# Editing a minibinder along a thioesterase strand

A phenylalanine, the only aromatic residue in the site, sits at one end of a strand in the target, a thioesterase from Alphaproteobacteria. From there the strand runs through a charged middle stretch to a cluster of valine and isoleucine side chains. The binder is a 66-residue minibinder.

Target sequence: MKLTDFPVHAYDKLRYGDTDRQGHINNAVFGTFLETGRCELLENGFGASWRKAGSSIVIVRQELDFIAEILWPGRVEIGTAVLKLGNSSIRLEQAVFQGETLVAKAETVLVHLGLDKRPAPLPDAARTVLIRLTRPCA

Starting binder sequence: GPPKRLRMIELWVMIDNPTDRQVREIVAREMRELRAEYGPGWLLTIDAVEADEHGVKVTVMAEELN

Folding the sequences together gives this model.
Amino acid sequence: MKLTDFPVHAYDKLRYGDTDRQGHINNAVFGTFLETGRCELLENGFGASWRKAGSSIVIVRQELDFIAEILWPGRVEIGTAVLKLGNSSIRLEQAVFQGETLVAKAETVLVHLGLDKRPAPLPDAARTVLIRLTRPCA
Amino acid sequence: GPPKRLRMIELWVMIDNPTDRQVREIVAREMRELRAEYGPGWLLTIDAVEADEHGVKVTVMAEELN
Repeated sequence: MKLTDFPVHAYDKLRYGDTDRQGHINNAVFGTFLETGRCELLENGFGASWRKAGSSIVIVRQELDFIAEILWPGRVEIGTAVLKLGNSSIRLEQAVFQGETLVAKAETVLVHLGLDKRPAPLPDAARTVLIRLTRPCA
Repeated sequence: GPPKRLRMIELWVMIDNPTDRQVREIVAREMRELRAEYGPGWLLTIDAVEADEHGVKVTVMAEELN
């Protein structure tokens, strides 16, 4: 698995304040990197409209595997892909890299909520874009 | 021995203004389901439970047992 296998890329610059005494990025911060990647994918799928409409997209589940330490200074790169689309849900796969090193990976489940805060179908325009944002199969 | 897998699982359950009892029931249900899904090869530990007017967030640390 490598960054270029993912259709959507994002990055975050590492902050010294997020390090422990040994210069490793605190595990609590890894979720922030995943968020950067998720927002990038959602911008591609929904465009600016997901921020303007009264509907919302919420996280209901995230499973994050810690694979290697992240060292300050530098940056991380985040790959994000759609793993599965349901009627109102999006399952994502994400991977965090520092250079060539896979440092974390995750699966995240998002749900599209309508104005009544209940699950609502993914808009057709968004589904059309999202269904193509997959990783290549082996 | 070989490195154990370490995983953080976060679950968000939407509920308006949950009572303390509702929070406890949600946590118990989610942990029961998660333990069944993961099975005996994983040690699951509640790391945090956070509740507000919009829902309950449960953070679980999972360690793979070899």

All structures and binding effects here are computed predictions, not experimental findings.

The binder's first strand pairs with the target strand: binder L6, M8, E10 and W12 make backbone hydrogen bonds to target F66, L64, Q62 and V60, respectively. Binder R5, R7 and E37 add salt bridges. Each trial edits the best design so far, called the parent.

## Trial 1: L6->W

L6->W, in the binder's first strand, is predicted to be detrimental. Leucine rests against target F66 and shares a backbone hydrogen bond with it. Tryptophan keeps the packing but loses the bond, and binder R7 loses contact with target L64. The larger ring may push the strands apart. L6 stays.

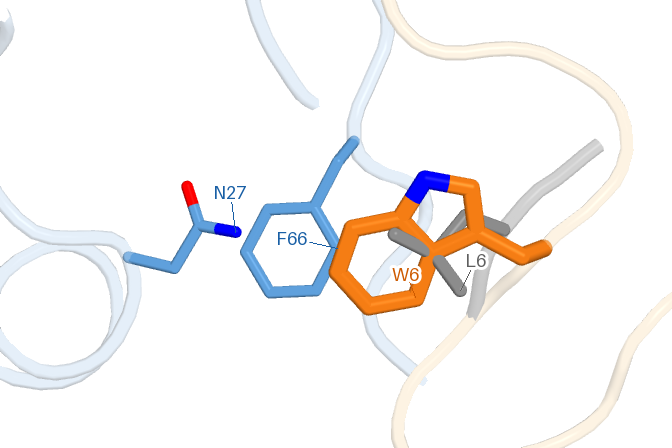
L6->W near target N27 and F66, with the old side chain gray, the new one orange and target residues blue. Here and below, any dashes link polar atoms that lie close in one sampled model; the text goes by what most predictions agree on, which may be fewer bonds.

## Trial 2: W12->L

Under W12->L, the modelled interface becomes stronger. Tryptophan at this strand position spreads across target I59, V60, R61 and Q62. Leucine settles against V58 and V60 and keeps the backbone bond to V60, although a hydrogen bond from the binder's E10 side chain to target Q62 disappears. A compact aliphatic group may fit the valines better. This variant becomes the parent.

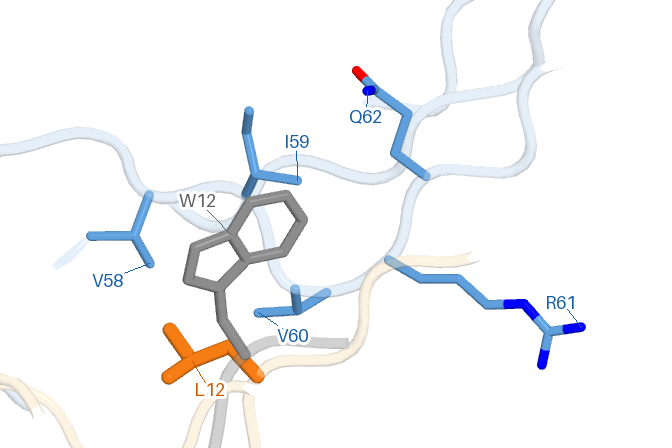
W12->L beside the target stretch from V58 to Q62.

## Trial 3: L12->I

L12->I, at the same position, is predicted to strongly disfavor binding. Leucine lies against target V58 and V60, whereas the isoleucine variant cannot be placed reliably, so its contacts are unknown. The two residues are isomers, which suggests that where the side chain branches matters. L12 stays.

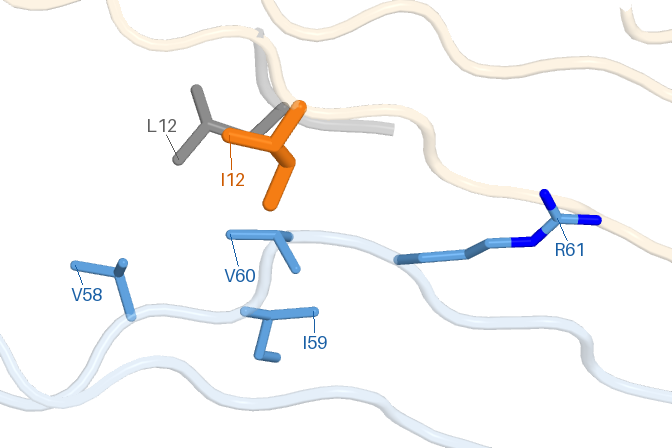
L12->I laid onto the parent's pose, with target V58, I59, V60 and R61.

## Trial 4: E10->D

Predicted binding after E10->D is far worse than the parent's. Glutamate pairs its backbone with target Q62. The shorter aspartate loses that bond and forms salt bridges with target R61 and R91 instead. These new attractions apparently cannot make up for disturbed strand pairing, and the edit is dropped.

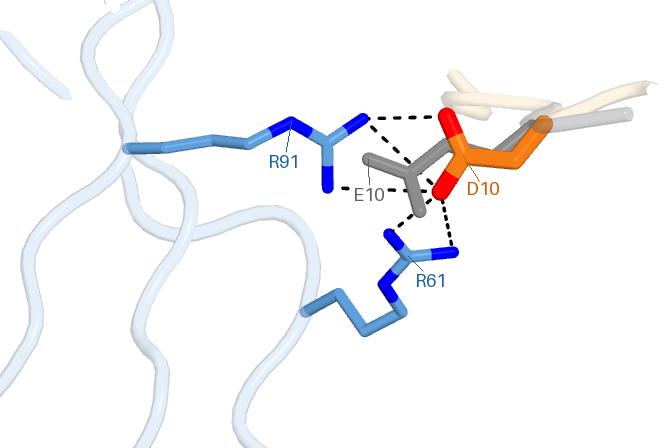
E10->D with target R61 and R91, the parent laid onto the variant's pose.

## Trial 5: M8->Q

In the M8->Q variant, the binder's computed hold on the target is stronger. Both residues make the strand's backbone bond to target L64 and lean on F66, so the contacts do not explain the gain. A polar tip might be more comfortable if this position is partly exposed to water. Q8 joins L12 in the parent.

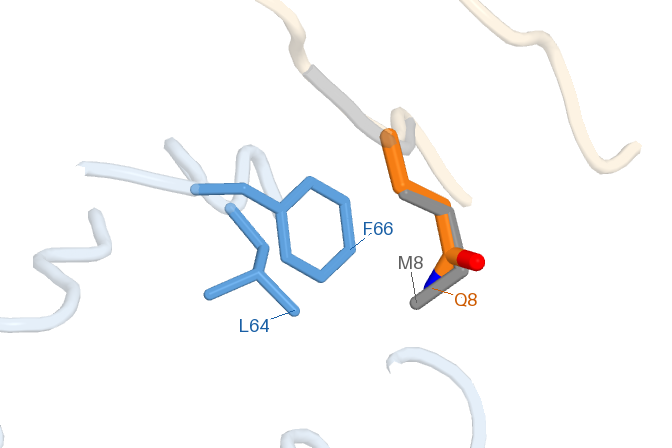
M8->Q next to target L64 and F66.

## Trial 6: R7->H

The prediction for R7->H is unfavorable. Arginine extends from the binder strand to form salt bridges with target E63 and D65. Histidine, shorter and mostly neutral, offers a hydrogen bond to E63 and packing against D65. Binder H54 gains contact with target V58, but binder I9 and L12 lose their contacts with target E63 and I59, respectively. R7 stays.

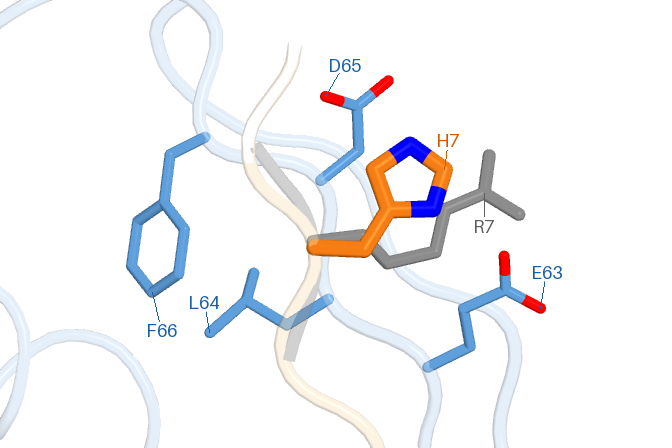
R7->H facing target E63, L64, D65 and F66.

## Trial 7: R7->I

Under R7->I, the modelled interface is about as strong as before. Isoleucine gives up the salt bridges and rests against target D65. Binder L12 loses target I59, and binder R5 approaches the like-charged target K105. Isoleucine's preference for strands may offset these costs. The parent is retained.

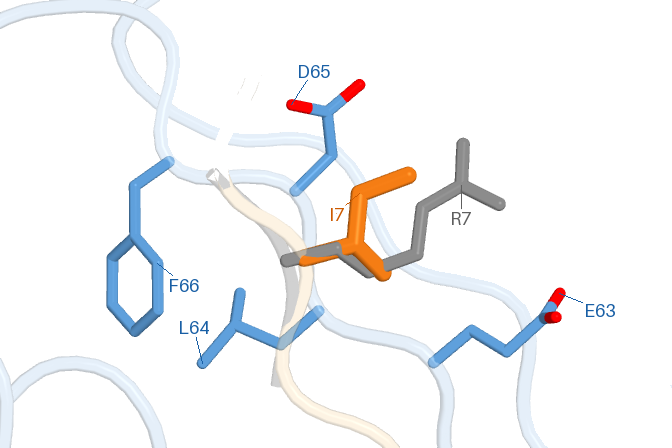
R7->I alongside the target stretch from E63 to F66.

## Trial 8: L12->S

L12->S in the pairing strand is expected to disfavor binding. In the current parent, leucine covers target V58, I59 and V60. Serine preserves only the backbone bond to V60, probably because it is too small and polar to cover this hydrophobic patch. Leucine is kept.

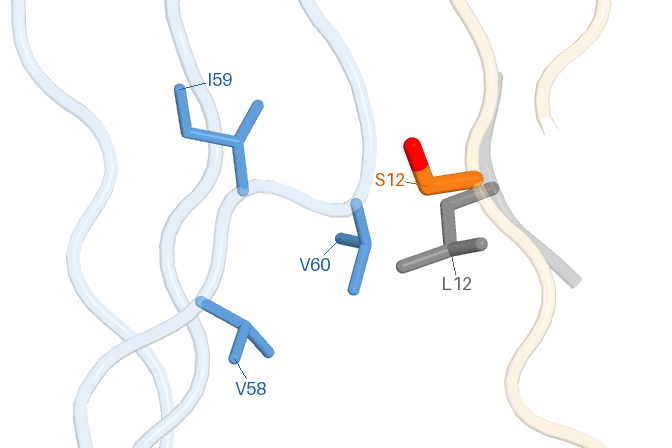
L12->S at target V58, I59 and V60.

## Trial 9: R21->E

Computed binding after R21->E is on par with the parent's. Neither residue makes a lasting target contact from this position in the binder's first helix, which probably explains why reversing the charge matters little. Binder R5 again comes near target K105. The edit is not carried forward.

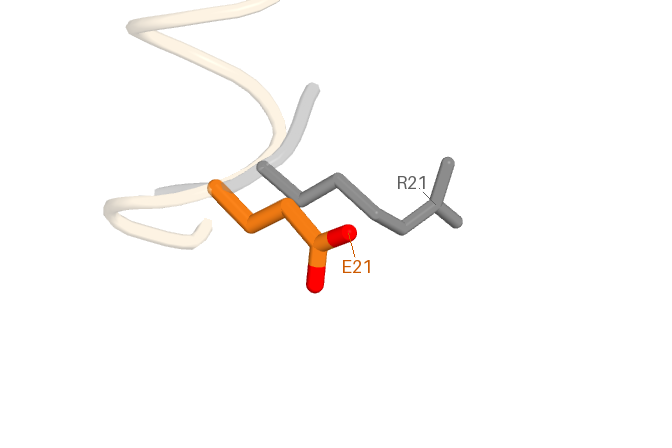
R21->E, with no target residue close enough to be drawn.

## Trial 10: R7->D

In the R7->D variant, the predicted hold on the target is far weaker. No dependable bound arrangement emerges, so there are no new contacts to inspect. Repulsion is a plausible cause: the edit puts a negative charge where arginine paired with the acidic target residues E63 and D65. R7 remains.

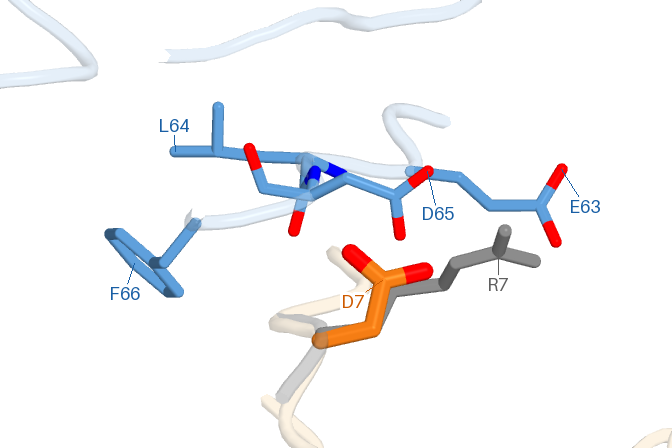
R7->D laid onto the parent's pose, with target E63, L64, D65 and F66.

## Trial 11: E10->L

E10->L is predicted to be beneficial. Leucine keeps the backbone bond to target Q62 that aspartate lost, and binder H54, in a loop, gains packing against target V58. Leucine itself adds no contact, so the cause is uncertain, though an uncharged side chain may be easier to shield from water. The parent now carries Q8, L10 and L12.

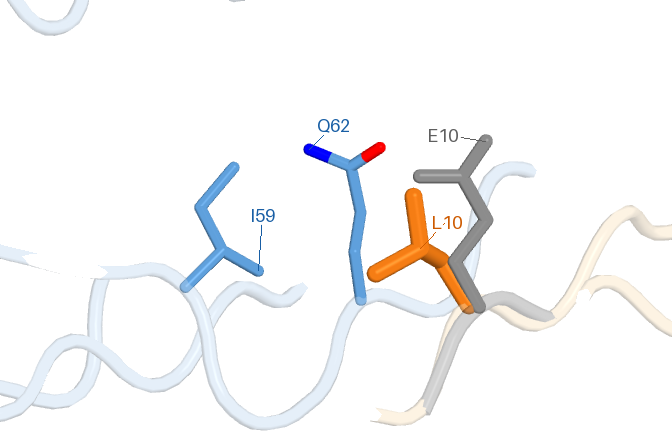
E10->L near target I59 and Q62.

## Trial 12: L34->P

Under L34->P, the modelled interface becomes much weaker. Leucine, in the binder's first helix, only grazes target R61, and proline makes no stable contact. Binder R7 also loses its packing against target E63, and binder Y38 its hydrogen bond to the same residue. Proline lacks a backbone amide hydrogen and likely distorts the helix that positions Y38. L34 stays.

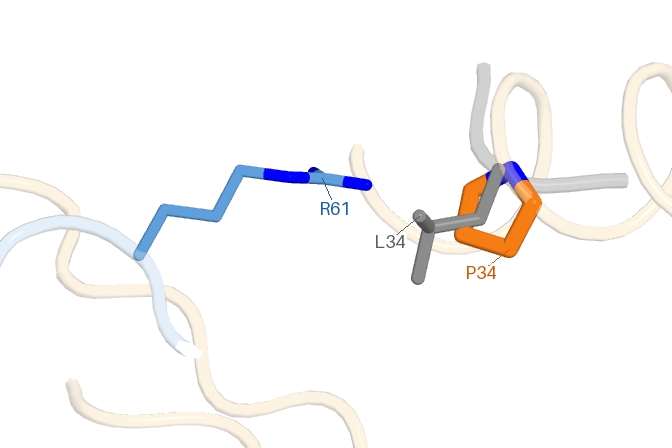
L34->P with target R61.

## Trial 13: Q8->E

Q8->E in the pairing strand has a roughly neutral influence on predicted binding. Glutamate retains the backbone bond to target L64 and the packing against F66. The two side chains are similar in shape, and charge seems to matter little here. The parent keeps Q8.

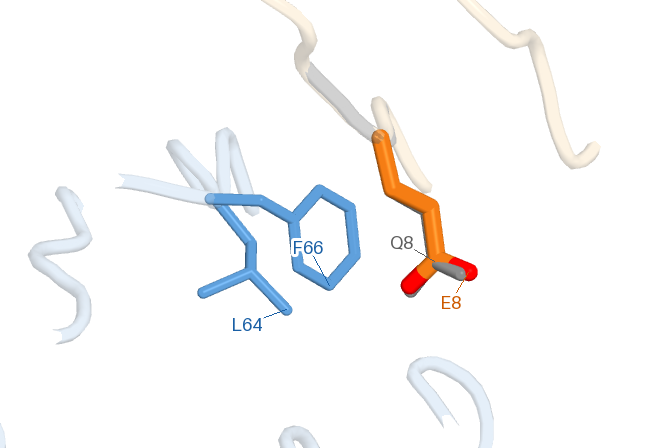
Q8->E beside target L64 and F66.

## Trial 14: E53->D

Predicted binding after E53->D is level with the parent's. Glutamate in this binder loop forms a salt bridge with target K117, which the shorter aspartate scarcely reaches. The bridge may contribute little, as is common when water competes for both charges. E53 is retained.

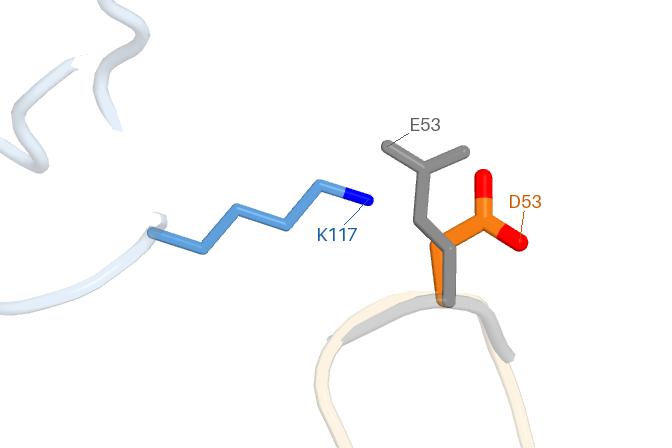
E53->D near target K117.

## Trial 15: R5->H

In the R5->H variant, the computed hold on the target is essentially unchanged. Arginine, in the loop before the binder's first strand, forms a salt bridge with target D65, while histidine has no persistent partner. Binder R7 also pairs with D65, perhaps making this bridge dispensable. The parent stands.

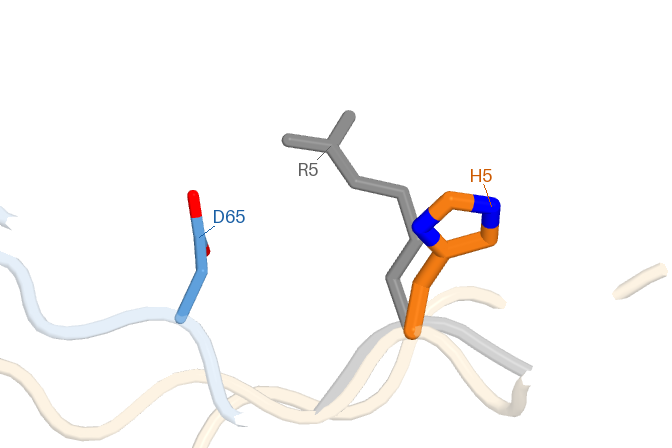
R5->H near target D65.

## Trial 16: I9->V

I9->V is predicted to be inconsequential. Both residues lie against target E63, and both branch close to the backbone, a shape that suits strands. Isoleucine's extra carbon appears to add little. I9 stays.

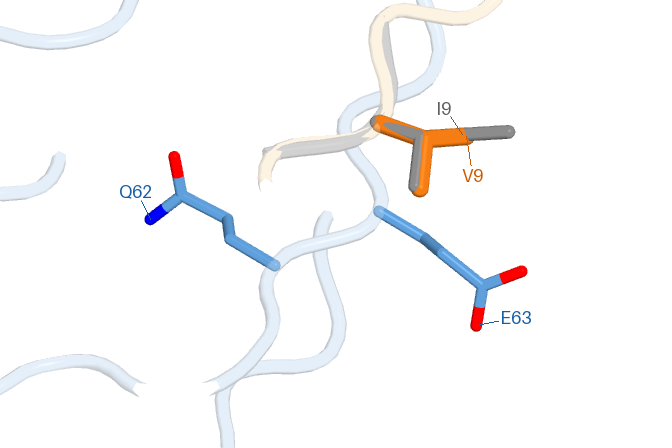
I9->V beside target Q62 and E63.

## Trial 17: Y38->H

Under Y38->H, the modelled interface is neither clearly stronger nor weaker. Tyrosine reaches from the binder helix to hydrogen-bond with target E63, whereas histidine makes no consistent contact. Packing of binder R7 against target E63 and of binder L12 against target I59 also disappears. The contacts do not explain why these losses are tolerated. Y38 is kept.

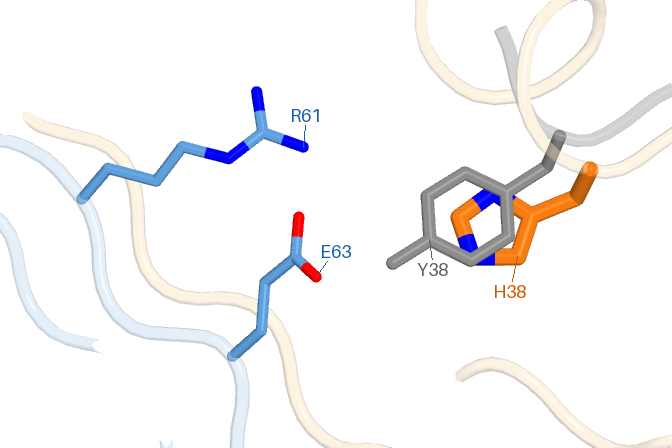
Y38->H with target R61 and E63.

## Trial 18: R7->N

R7->N in the pairing strand is predicted to disfavor binding. Asparagine touches target D65 but loses arginine's salt bridges, while binder I9 and H54 part from target E63 and V58, respectively. Lost charge cannot be the whole reason, since isoleucine was tolerated. Both asparagine and histidine disrupt the I9 contact, so they may support the strand less well. R7 stays.

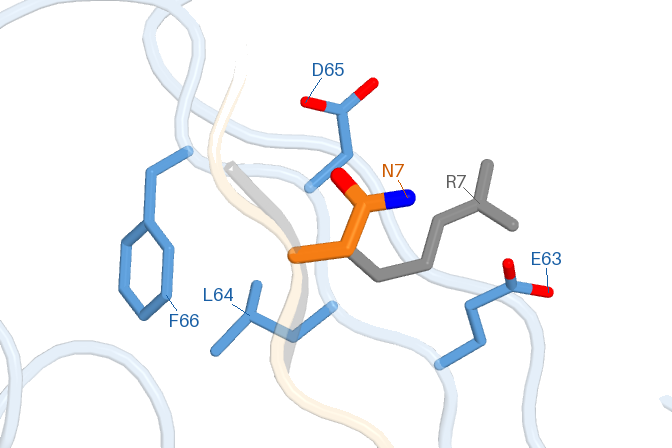
R7->N facing target E63, L64, D65 and F66.

## The resulting design

The best design is the parent established in trial 11, M8->Q + E10->L + W12->L. Its predicted binding is far better than that of the starting binder.

Final binder sequence: GPPKRLRQILLLVMIDNPTDRQVREIVAREMRELRAEYGPGWLLTIDAVEADEHGVKVTVMAEELN

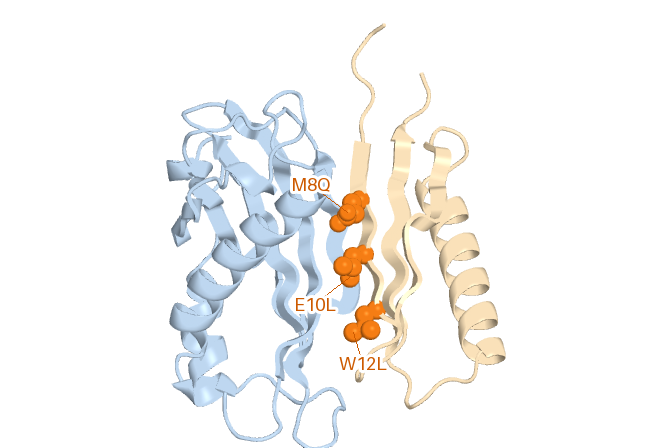
The whole final complex, with the target pale blue, the binder pale orange and the side chains that differ from the start as orange spheres.

## What this target wants from a binder

The predictions favor a binder strand whose positions 6, 8, 10 and 12 keep their backbone bonds to target F66, L64, Q62 and V60. On the binder, position 6 prefers leucine to tryptophan, and position 8 does best with polar glutamine or glutamate. Position 10 prefers leucine to either acid. Position 12 favors leucine against target V58, I59 and V60, ahead of tryptophan, serine and isoleucine.

Facing target E63 and D65, binder position 7 suits arginine and tolerates isoleucine, but fares worse with histidine or asparagine. Position 9 accepts isoleucine or valine. The single edits tried at binder positions 5, 21, 38 and 53 change predicted binding little, even when a salt bridge or hydrogen bond is lost.

The predictions weigh most heavily against aspartate at binder position 7 or 10, isoleucine at 12, and proline at 34 in the supporting helix.